Changing a minibinder against 5'-methylthioadenosine phosphorylase

A tyrosine on a helix of the target, 5'-methylthioadenosine phosphorylase from Chloroflexota, sat where two helices of an 81-residue minibinder met the enzyme. The structures and binding effects described here were all computed, and none was tested experimentally.

Target sequence: MICIFGGTAAYHLTAEDFGVAESLLALETPHGVAAPFLRLRDALFTSRHGANELARSAAFVNHRANLWAARAHGASAILSWNGVGAISARLRVGDQLVPHDLLDFTRGRALPRQALPEMRAPFWEVGRRVLLSAAPRAWEQGVYACGEGPRLETPAEINAFEKMGADMVGMTLVPEVFLAADFGLPYAALCIVTNLAAGRSTRESGRRFGVEVGREGLTACRRAAALMQS

Starting binder: MSDHAQFLFIVFDGWLTDEEIDKAAEMSEEEAKEFVEEKFDEMHKKSVLLQMMVSANKEKAKENAKKLFLLYIENGLRLPW

The two are predicted to dock like this:
Amino acid sequence: MICIFGGTAAYHLTAEDFGVAESLLALETPHGVAAPFLRLRDALFTSRHGANELARSAAFVNHRANLWAARAHGASAILSWNGVGAISARLRVGDQLVPHDLLDFTRGRALPRQALPEMRAPFWEVGRRVLLSAAPRAWEQGVYACGEGPRLETPAEINAFEKMGADMVGMTLVPEVFLAADFGLPYAALCIVTNLAAGRSTRESGRRFGVEVGREGLTACRRAAALMQS
Amino acid sequence: MSDHAQFLFIVFDGWLTDEEIDKAAEMSEEEAKEFVEEKFDEMHKKSVLLQMMVSANKEKAKENAKKLFLLYIENGLRLPW
């Protein structure tokens, strides 16, 4: 069964948005308390940020507990959606992108890959292709820079990320994508541009954030999960 | 708690439209407080994840939701706009 890991905009989704869903209580895992899950008709779902009193910012997400719980609930692969700030001038607020590689700028989140002597791009190519089929307007490639948070990046930090090859910045794919590999869970991600990164504002104003972003993320990931079952 | 409150502030900020924020900026302090309370109640009641029970103890989950709501109202009354 595909498991969907949702981003911050998941908190704007209503019962109507999820449809038929069963709440699965938060598991106490060897790694701490995991986020609670929903069993949807066609997938498992969790907000990686938790729910209710467990809700927390990206820097305090217990990714290991969440992935352990995903396996315990019967997940065989992860599809996630993530809000990002645009670095590349090609990206506009509301754009979608399926990253093909990442840069890790987090502090103290570095985890060894226990099974592999050499690192590869961490994203599951089959999952990437299915996400692109489900989200046909998405950019097919891009480099995700993972920042530590909880604060947003400074303009100088964003300029440095750009010089290193980043197209976008977020706070959630590390260590999640690497830990998924440790649990034997293939992992692909959809990114939704919610804002321009620091120092990149031009004439475009406003943020795209709220129920529409959450619906787009949930819809695309559920379509991708359905395509994998067919 | 400060991380939790900060996260919910970000979530609540995303619940409001640009039009609602502009309208609130024209309100008196008392009107803005009442508006924020109403909008937060709306978000909290409609959000599956903010209402979702995380433990088998339903009374504890209900008490936690009340504490979260009250905390957010206190922080929401001090928003910079």
């Amino acid at each position: 069964m595909i498991c969907i890991f949702g981003g911050t905009a998941a908190y704007h989704l209503t019962a109507e948005d999820f449809g038929v869903a069963e709440s699965l209580l938060a598991l106490e895992t060897p790694h701490g308390v995991a986020a609670p899950f929903l069993r949807l008709r066609d997938a498992l779902f969790t907000s990686r940020h938790g729910a209710n009193e467990l809700a927390r910012s990206a820097a305090f997400v217990n990714h290991r507990a969440n992935l352990w719980a995903a396996r315990a609930h019967g997940a065989s692969a992860i599809l996630s959606w993530n809000g990002v700030g645009a670095i590349s001038a090609r990206l506009r607020v509301g754009d979608q992108l399926v990253p093909h590689d990442l840069l890790d700028f987090t502090r103290g989140r570095a985890l060894p890959r226990q099974a592999l002597p050499e690192m590869r791009a961490p994203f599951w190519e089959v999952g990437r292709r299915v996400l692109l089929s489900a989200a046909p307007r998405a950019w097919e490639q891009g480099v995700y820079a993972c920042g530590e948070g909880p604060r947003l990046e400074t303009p100088a930090e964003i300029n440095a990320f750009e010089k290193m090859g980043a197209d976008m910045v977020g706070m959630t794919l590390v260590p999640e994508v690497f830990l998924a590999a440790d649990f034997g869970l293939p992992y692909a991600a959809l990114c939704i541009v919610t804002n321009l990164a620091a120092g990149r504002s031009t004439r475009e104003s406003g943020r795209r954030f709220g129920v529409e972003v959450g619906r787009e993320g949930l819809t695309a990931c559920r379509r991708a999960a359905a395509l994998m079952q067919s | 708690m400060s991380d939790h409150a900060q996260f919910l502030f970000i979530v609540f900020d995303g619940w409001l439209t640009d039009e609602e924020i502009d309208k609130a900026a024209e309100m008196s302090e008392e009107e803005a407080k009442e508006f924020v309370e109403e909008k937060f109640d709306e978000m909290h009641k409609k959000s599956v994840l903010l209402q979702m029970m995380v433990s088998a103890n339903k009374e504890k989950a209900k008490e936690n939701a009340k504490k979260l709501f009250l905390l957010y109202i206190e922080n929401g009354l001090r928003l910079p706009w």

That tyrosine was target Y11. Binder F7 and V11 touched it from helix 1, and L49 and L50 from helix 4. Both helices also reached the target loop running from H49 to F60. Each round changed the baseline, meaning the best design up to that point.

Round 1 tried L49N and L50F in helix 4, and for predicted binding the pair was inconsequential. Binder L49 had rested against target A10, Y11 and S47. The asparagine kept Y11 and hydrogen-bonded to the A10 backbone, while binder F50 only grazed Y11. The binder shifted, and new hydrogen bonds may have offset the lost packing. The baseline stayed.

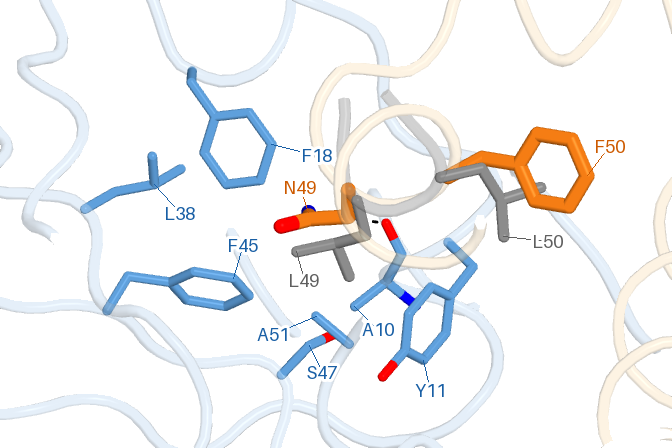
L49N and L50F near target A10, Y11 and S47, with old side chains gray, new ones orange and target residues blue. Here and below, any dashes link polar atoms that lie close in one sampled model; some don't hold up in repeat predictions, and the text doesn't count them.

So here's the deal with round 2, F7Y and V48L: the variant was predicted to bind worse, and it was dropped. Binder F7 had nestled among target T8, Y11, H49, A55, R56 and S57, and V48 against target T14, A15 and F18. The added hydroxyl or the longer leucine may have fitted poorly, but the variant could not be placed reliably enough to tell.

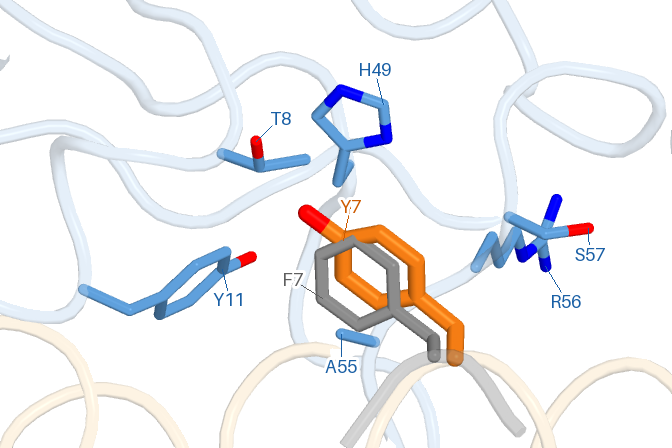
F7Y among target T8, Y11, H49 and A55 to S57.

Round 3, I10T in helix 1 with A56K in a loop, was affinity-enhancing in the model and became the baseline. Binder position 10 only brushed target T8 before and after, and the lysine hardly reached target E53. Opposite charges may have helped, and binder L49 and M53 picked up target F45 and Y11 respectively, but the changed residues' own contacts explained little.

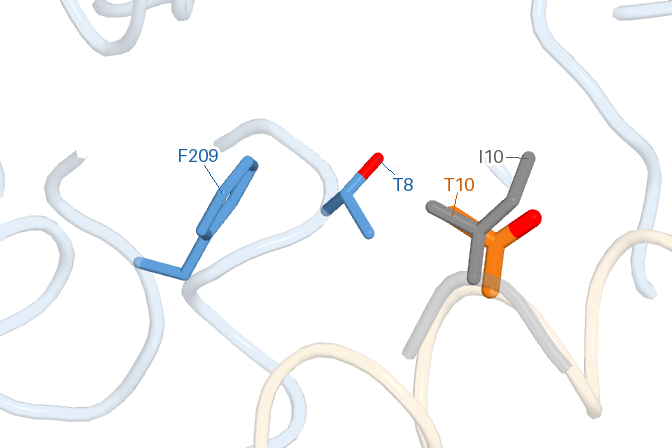
I10T beside target T8 and F209.

Round 4 paired V48P with M53A in helix 4, which harmed predicted binding and was not kept. Proline has no backbone NH, and position 48 lost its hydrogen bond to target L13 along with its packing on F18. The alanine held on to target Y11, A51 and N52 but lost A55. Binder F7 also slipped off target T8. Neither change could be blamed alone.

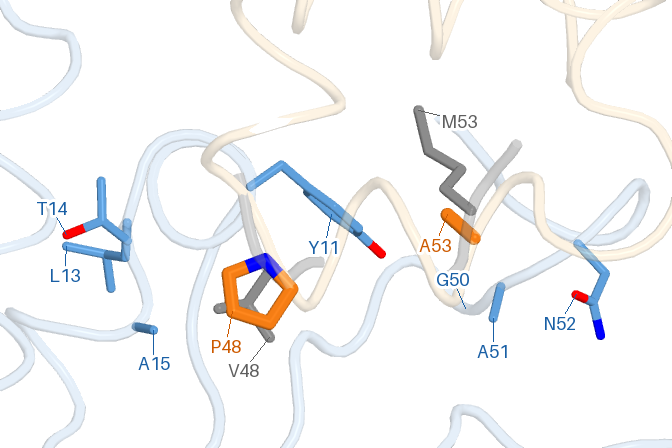
V48P and M53A with target Y11, L13, T14, A15, A51 and N52.

In round 5, the F7A and L50S variant was predicted to bind far worse and was discarded. No dependable placement emerged. Since binder L50 had only skimmed target Y11 in this baseline, removing the well-surrounded F7 ring seemed the likelier cause.

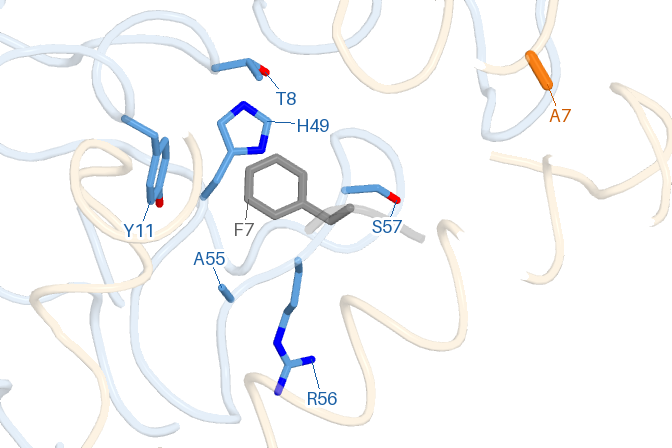
F7A, overlaid on the earlier design's pose, among target T8, Y11, H49 and S57.

Round 6 combined L49Y with the loop change N57W and was strongly affinity-reducing in the model, so the baseline stood. Binder L49 had packed against target A10, Y11 and F45, and N57 had hydrogen-bonded to target E53. Two larger aromatics may have been hard to accommodate, though the modeled complex was too uncertain to show it.

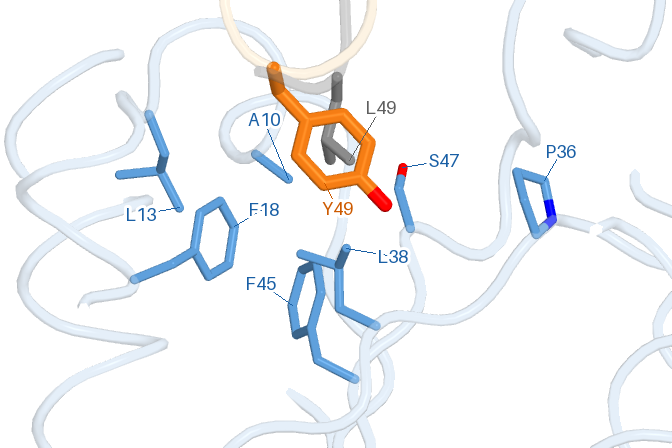
L49Y near target A10, F18, L38 and F45.

For computed binding, round 7's F7S and V11N made little difference, and neither was kept. The serine touched only target S57. The asparagine traded valine's contacts with target Y11 and H12 for L54 and A55, hydrogen-bonding to the A55 backbone. The binder shifted, bringing its T10 against target T8, H49 and A55. That threonine may have partly filled in for the missing ring.

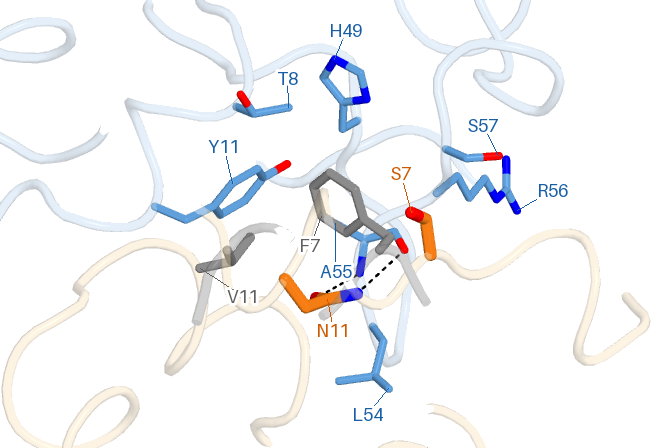
F7S and V11N with target Y11, H49, L54, A55 and S57.

Round 8 made H4F and W15L in helix 1, and the variant was expected to bind worse, leaving the baseline in place. Binder H4 had touched target E53 and hydrogen-bonded to the A55 backbone. Phenylalanine still touched A55, but its ring cannot make that bond. Leucine at 15 nearly lost target H12, where tryptophan had packed, and the binder moved. Either loss could have mattered.

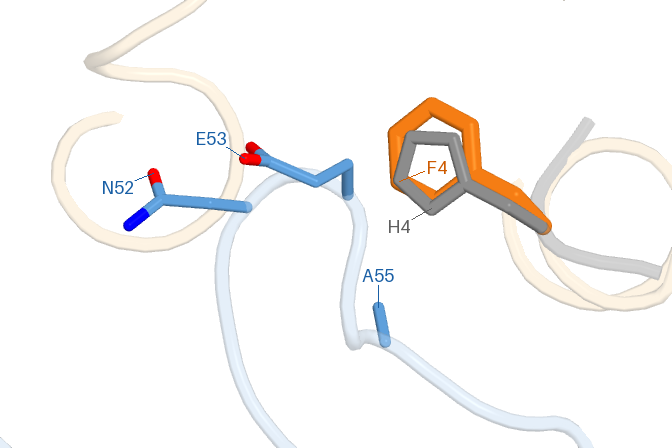
H4F beside target N52, E53 and A55.

Round 9, D13L in helix 1 with M53A, enhanced predicted affinity, and both were carried forward. Binder D13 gave up a salt bridge to target R207 for a leucine with no consistent contact. Binder A53 lost methionine's packing on target Y11, A51 and A55 but stayed hydrogen-bonded to N52. Those losses did not explain an improvement. Gains elsewhere might have, as binder H4 added a bond to the target N52 backbone and V48 reached target L38.

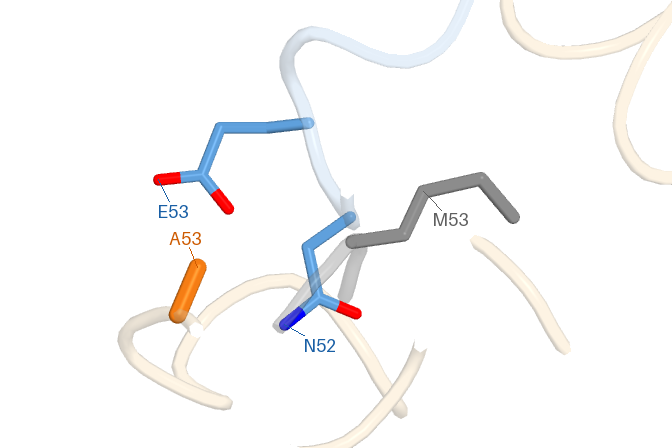
M53A near target N52 and E53, with the earlier binder overlaid on the variant's pose.

Round 10 brought H4W and F7N, which were very harmful to modeled binding and were dropped. Tryptophan lost histidine's hydrogen bonds to the target N52 and A55 backbones and made only glancing contact. Asparagine bonded to the target R56 backbone but left T8, Y11, H49 and A55. Unlike in round 7, binder T10 gained no contacts to cover the gap.

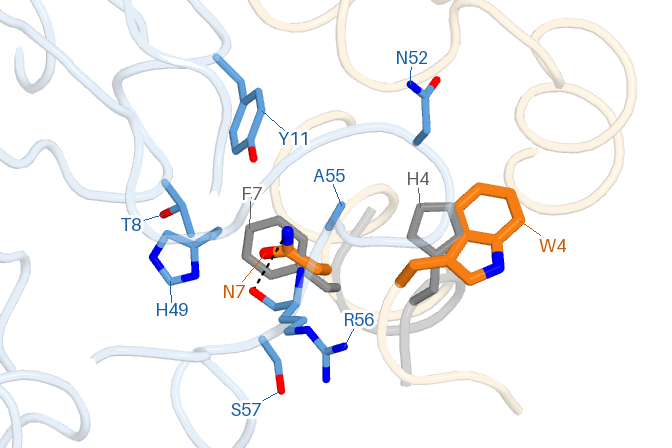
H4W and F7N with target Y11, N52, A55, R56 and S57.

Here's the deal with round 11, V11Y and L50H: predicted binding was far worse, and the baseline held. Both original side chains had leaned on target Y11, and the backbone of binder V11 had bonded to target H12. Larger or more polar neighbors may have crowded the target tyrosine, but without a trustworthy placement that remained a guess.

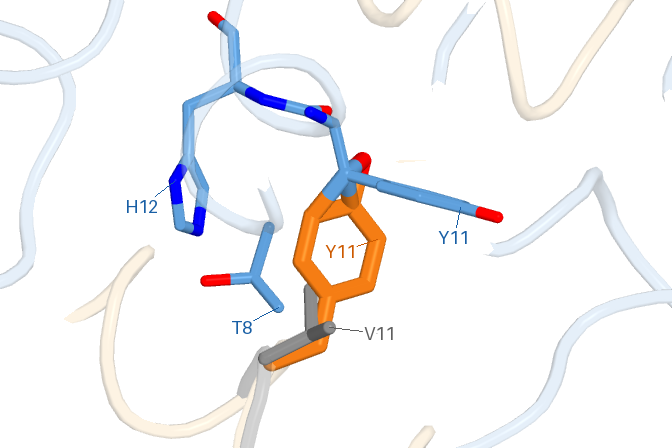
V11Y beside target T8, Y11 and H12.

Round 12, W15Y with V48P, was affinity-enhancing in the model and became the baseline. Tyrosine kept an aromatic ring against target H12. Proline again held target T14 and A15 while losing F18 and the L13 backbone bond, and here it lost L38 too. Meanwhile binder V11 gained packing on target H12, L49 reached target F18, and the L16 backbone bonded to target R207. Since V48P had also appeared in round 4, its companion change or the altered background presumably made the difference.

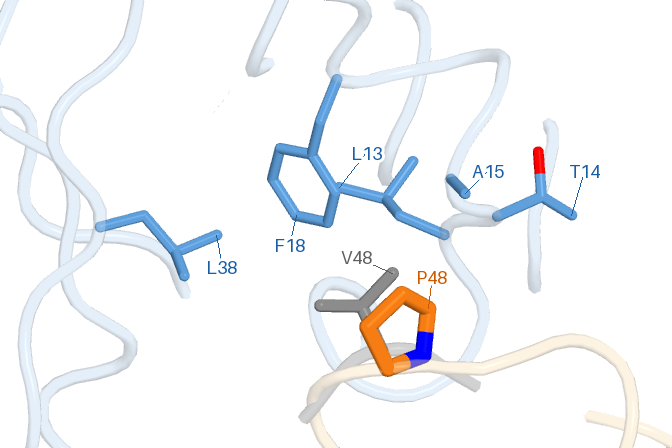
V48P with target L13, T14, A15, F18 and L38.

Round 13 tried V54T in helix 4 and N57E in the following loop, which were inconsequential for predicted binding and not kept. Binder V54 had scarcely touched target E53, and threonine made no lasting contact. The glutamate packed against target N52 but sat near the like charge of E53, so those effects may have canceled.

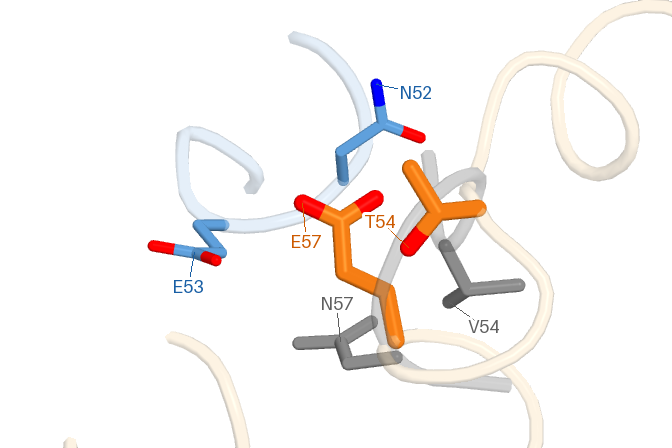
V54T and N57E near target N52 and E53.

In round 14, the G14S and L49Y variant was predicted to bind worse and was set aside. In helix 1, serine exchanged glycine's backbone bond with target G210 for a bond to H12. The tyrosine lost target A10 but added packing and hydrogen bonds with target P36, T46 and S47. Elsewhere, binder D3, H4 and V11 each lost some packing, so the extra contacts may have come at the expense of seating helix 1.

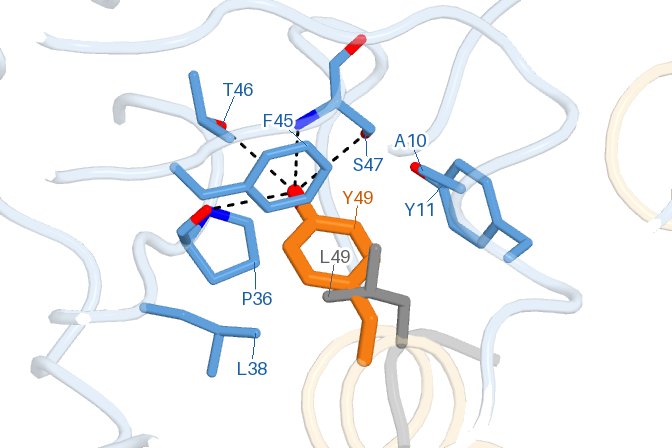
L49Y among target Y11, P36, L38, F45, T46 and S47.

Round 15, the loop changes T17I and N57D, was affinity-neutral in the model, and the baseline stayed. Binder position 17 went from faint contact with target R207 to nothing steady, and D57 reached target E53 through a backbone hydrogen bond in place of asparagine's packing. Neither side chain appeared to contribute much.

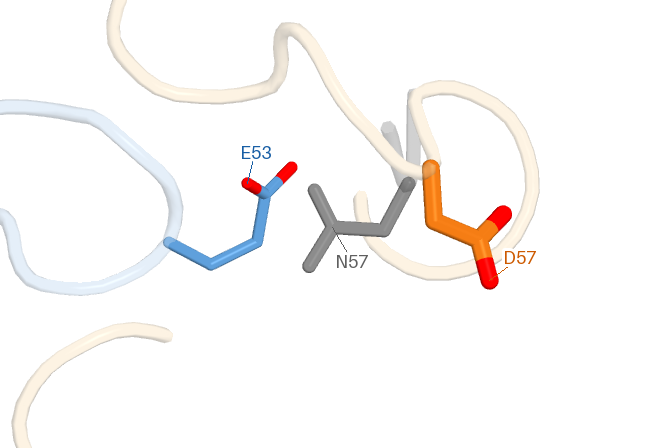
N57D beside target E53.

The best design overall came from round 12. It carried I10T, D13L, W15Y, V48P, M53A and A56K, had a confidently modeled interface, and was predicted to bind far better than the start.

Final binder: MSDHAQFLFTVFLGYLTDEEIDKAAEMSEEEAKEFVEEKFDEMHKKSPLLQMAVSKNKEKAKENAKKLFLLYIENGLRLPW

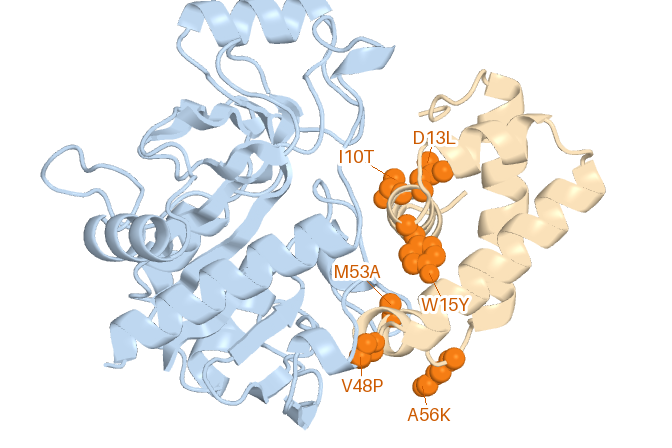
The final complex, with the target pale blue, the binder pale orange and side chains that differ from the start as orange spheres.

For this target, the predictions favored nonpolar side chains around target Y11: phenylalanine at binder position 7, a compact valine at 11 and leucine at 49. They also favored hydrogen-bonding side chains facing the target loop, with binder H4 reaching the A55 backbone and D3, which was never varied, reaching S57. An aromatic at binder 15 appeared to suit target H12, and glycine at 14 made a backbone bond to target G210. Proline at 48 and alanine at 53 fitted the final background, although they had fared worse when introduced together. Binder positions 17, 54 and 57 tolerated modest swaps.

The predictions argued against large aromatics at binder 4, tyrosine at 11 or 49, and replacing F7, which broke even only when the binder shifted and another residue took over some of its contacts. Every round made two changes, so these preferences are inferences from pairs.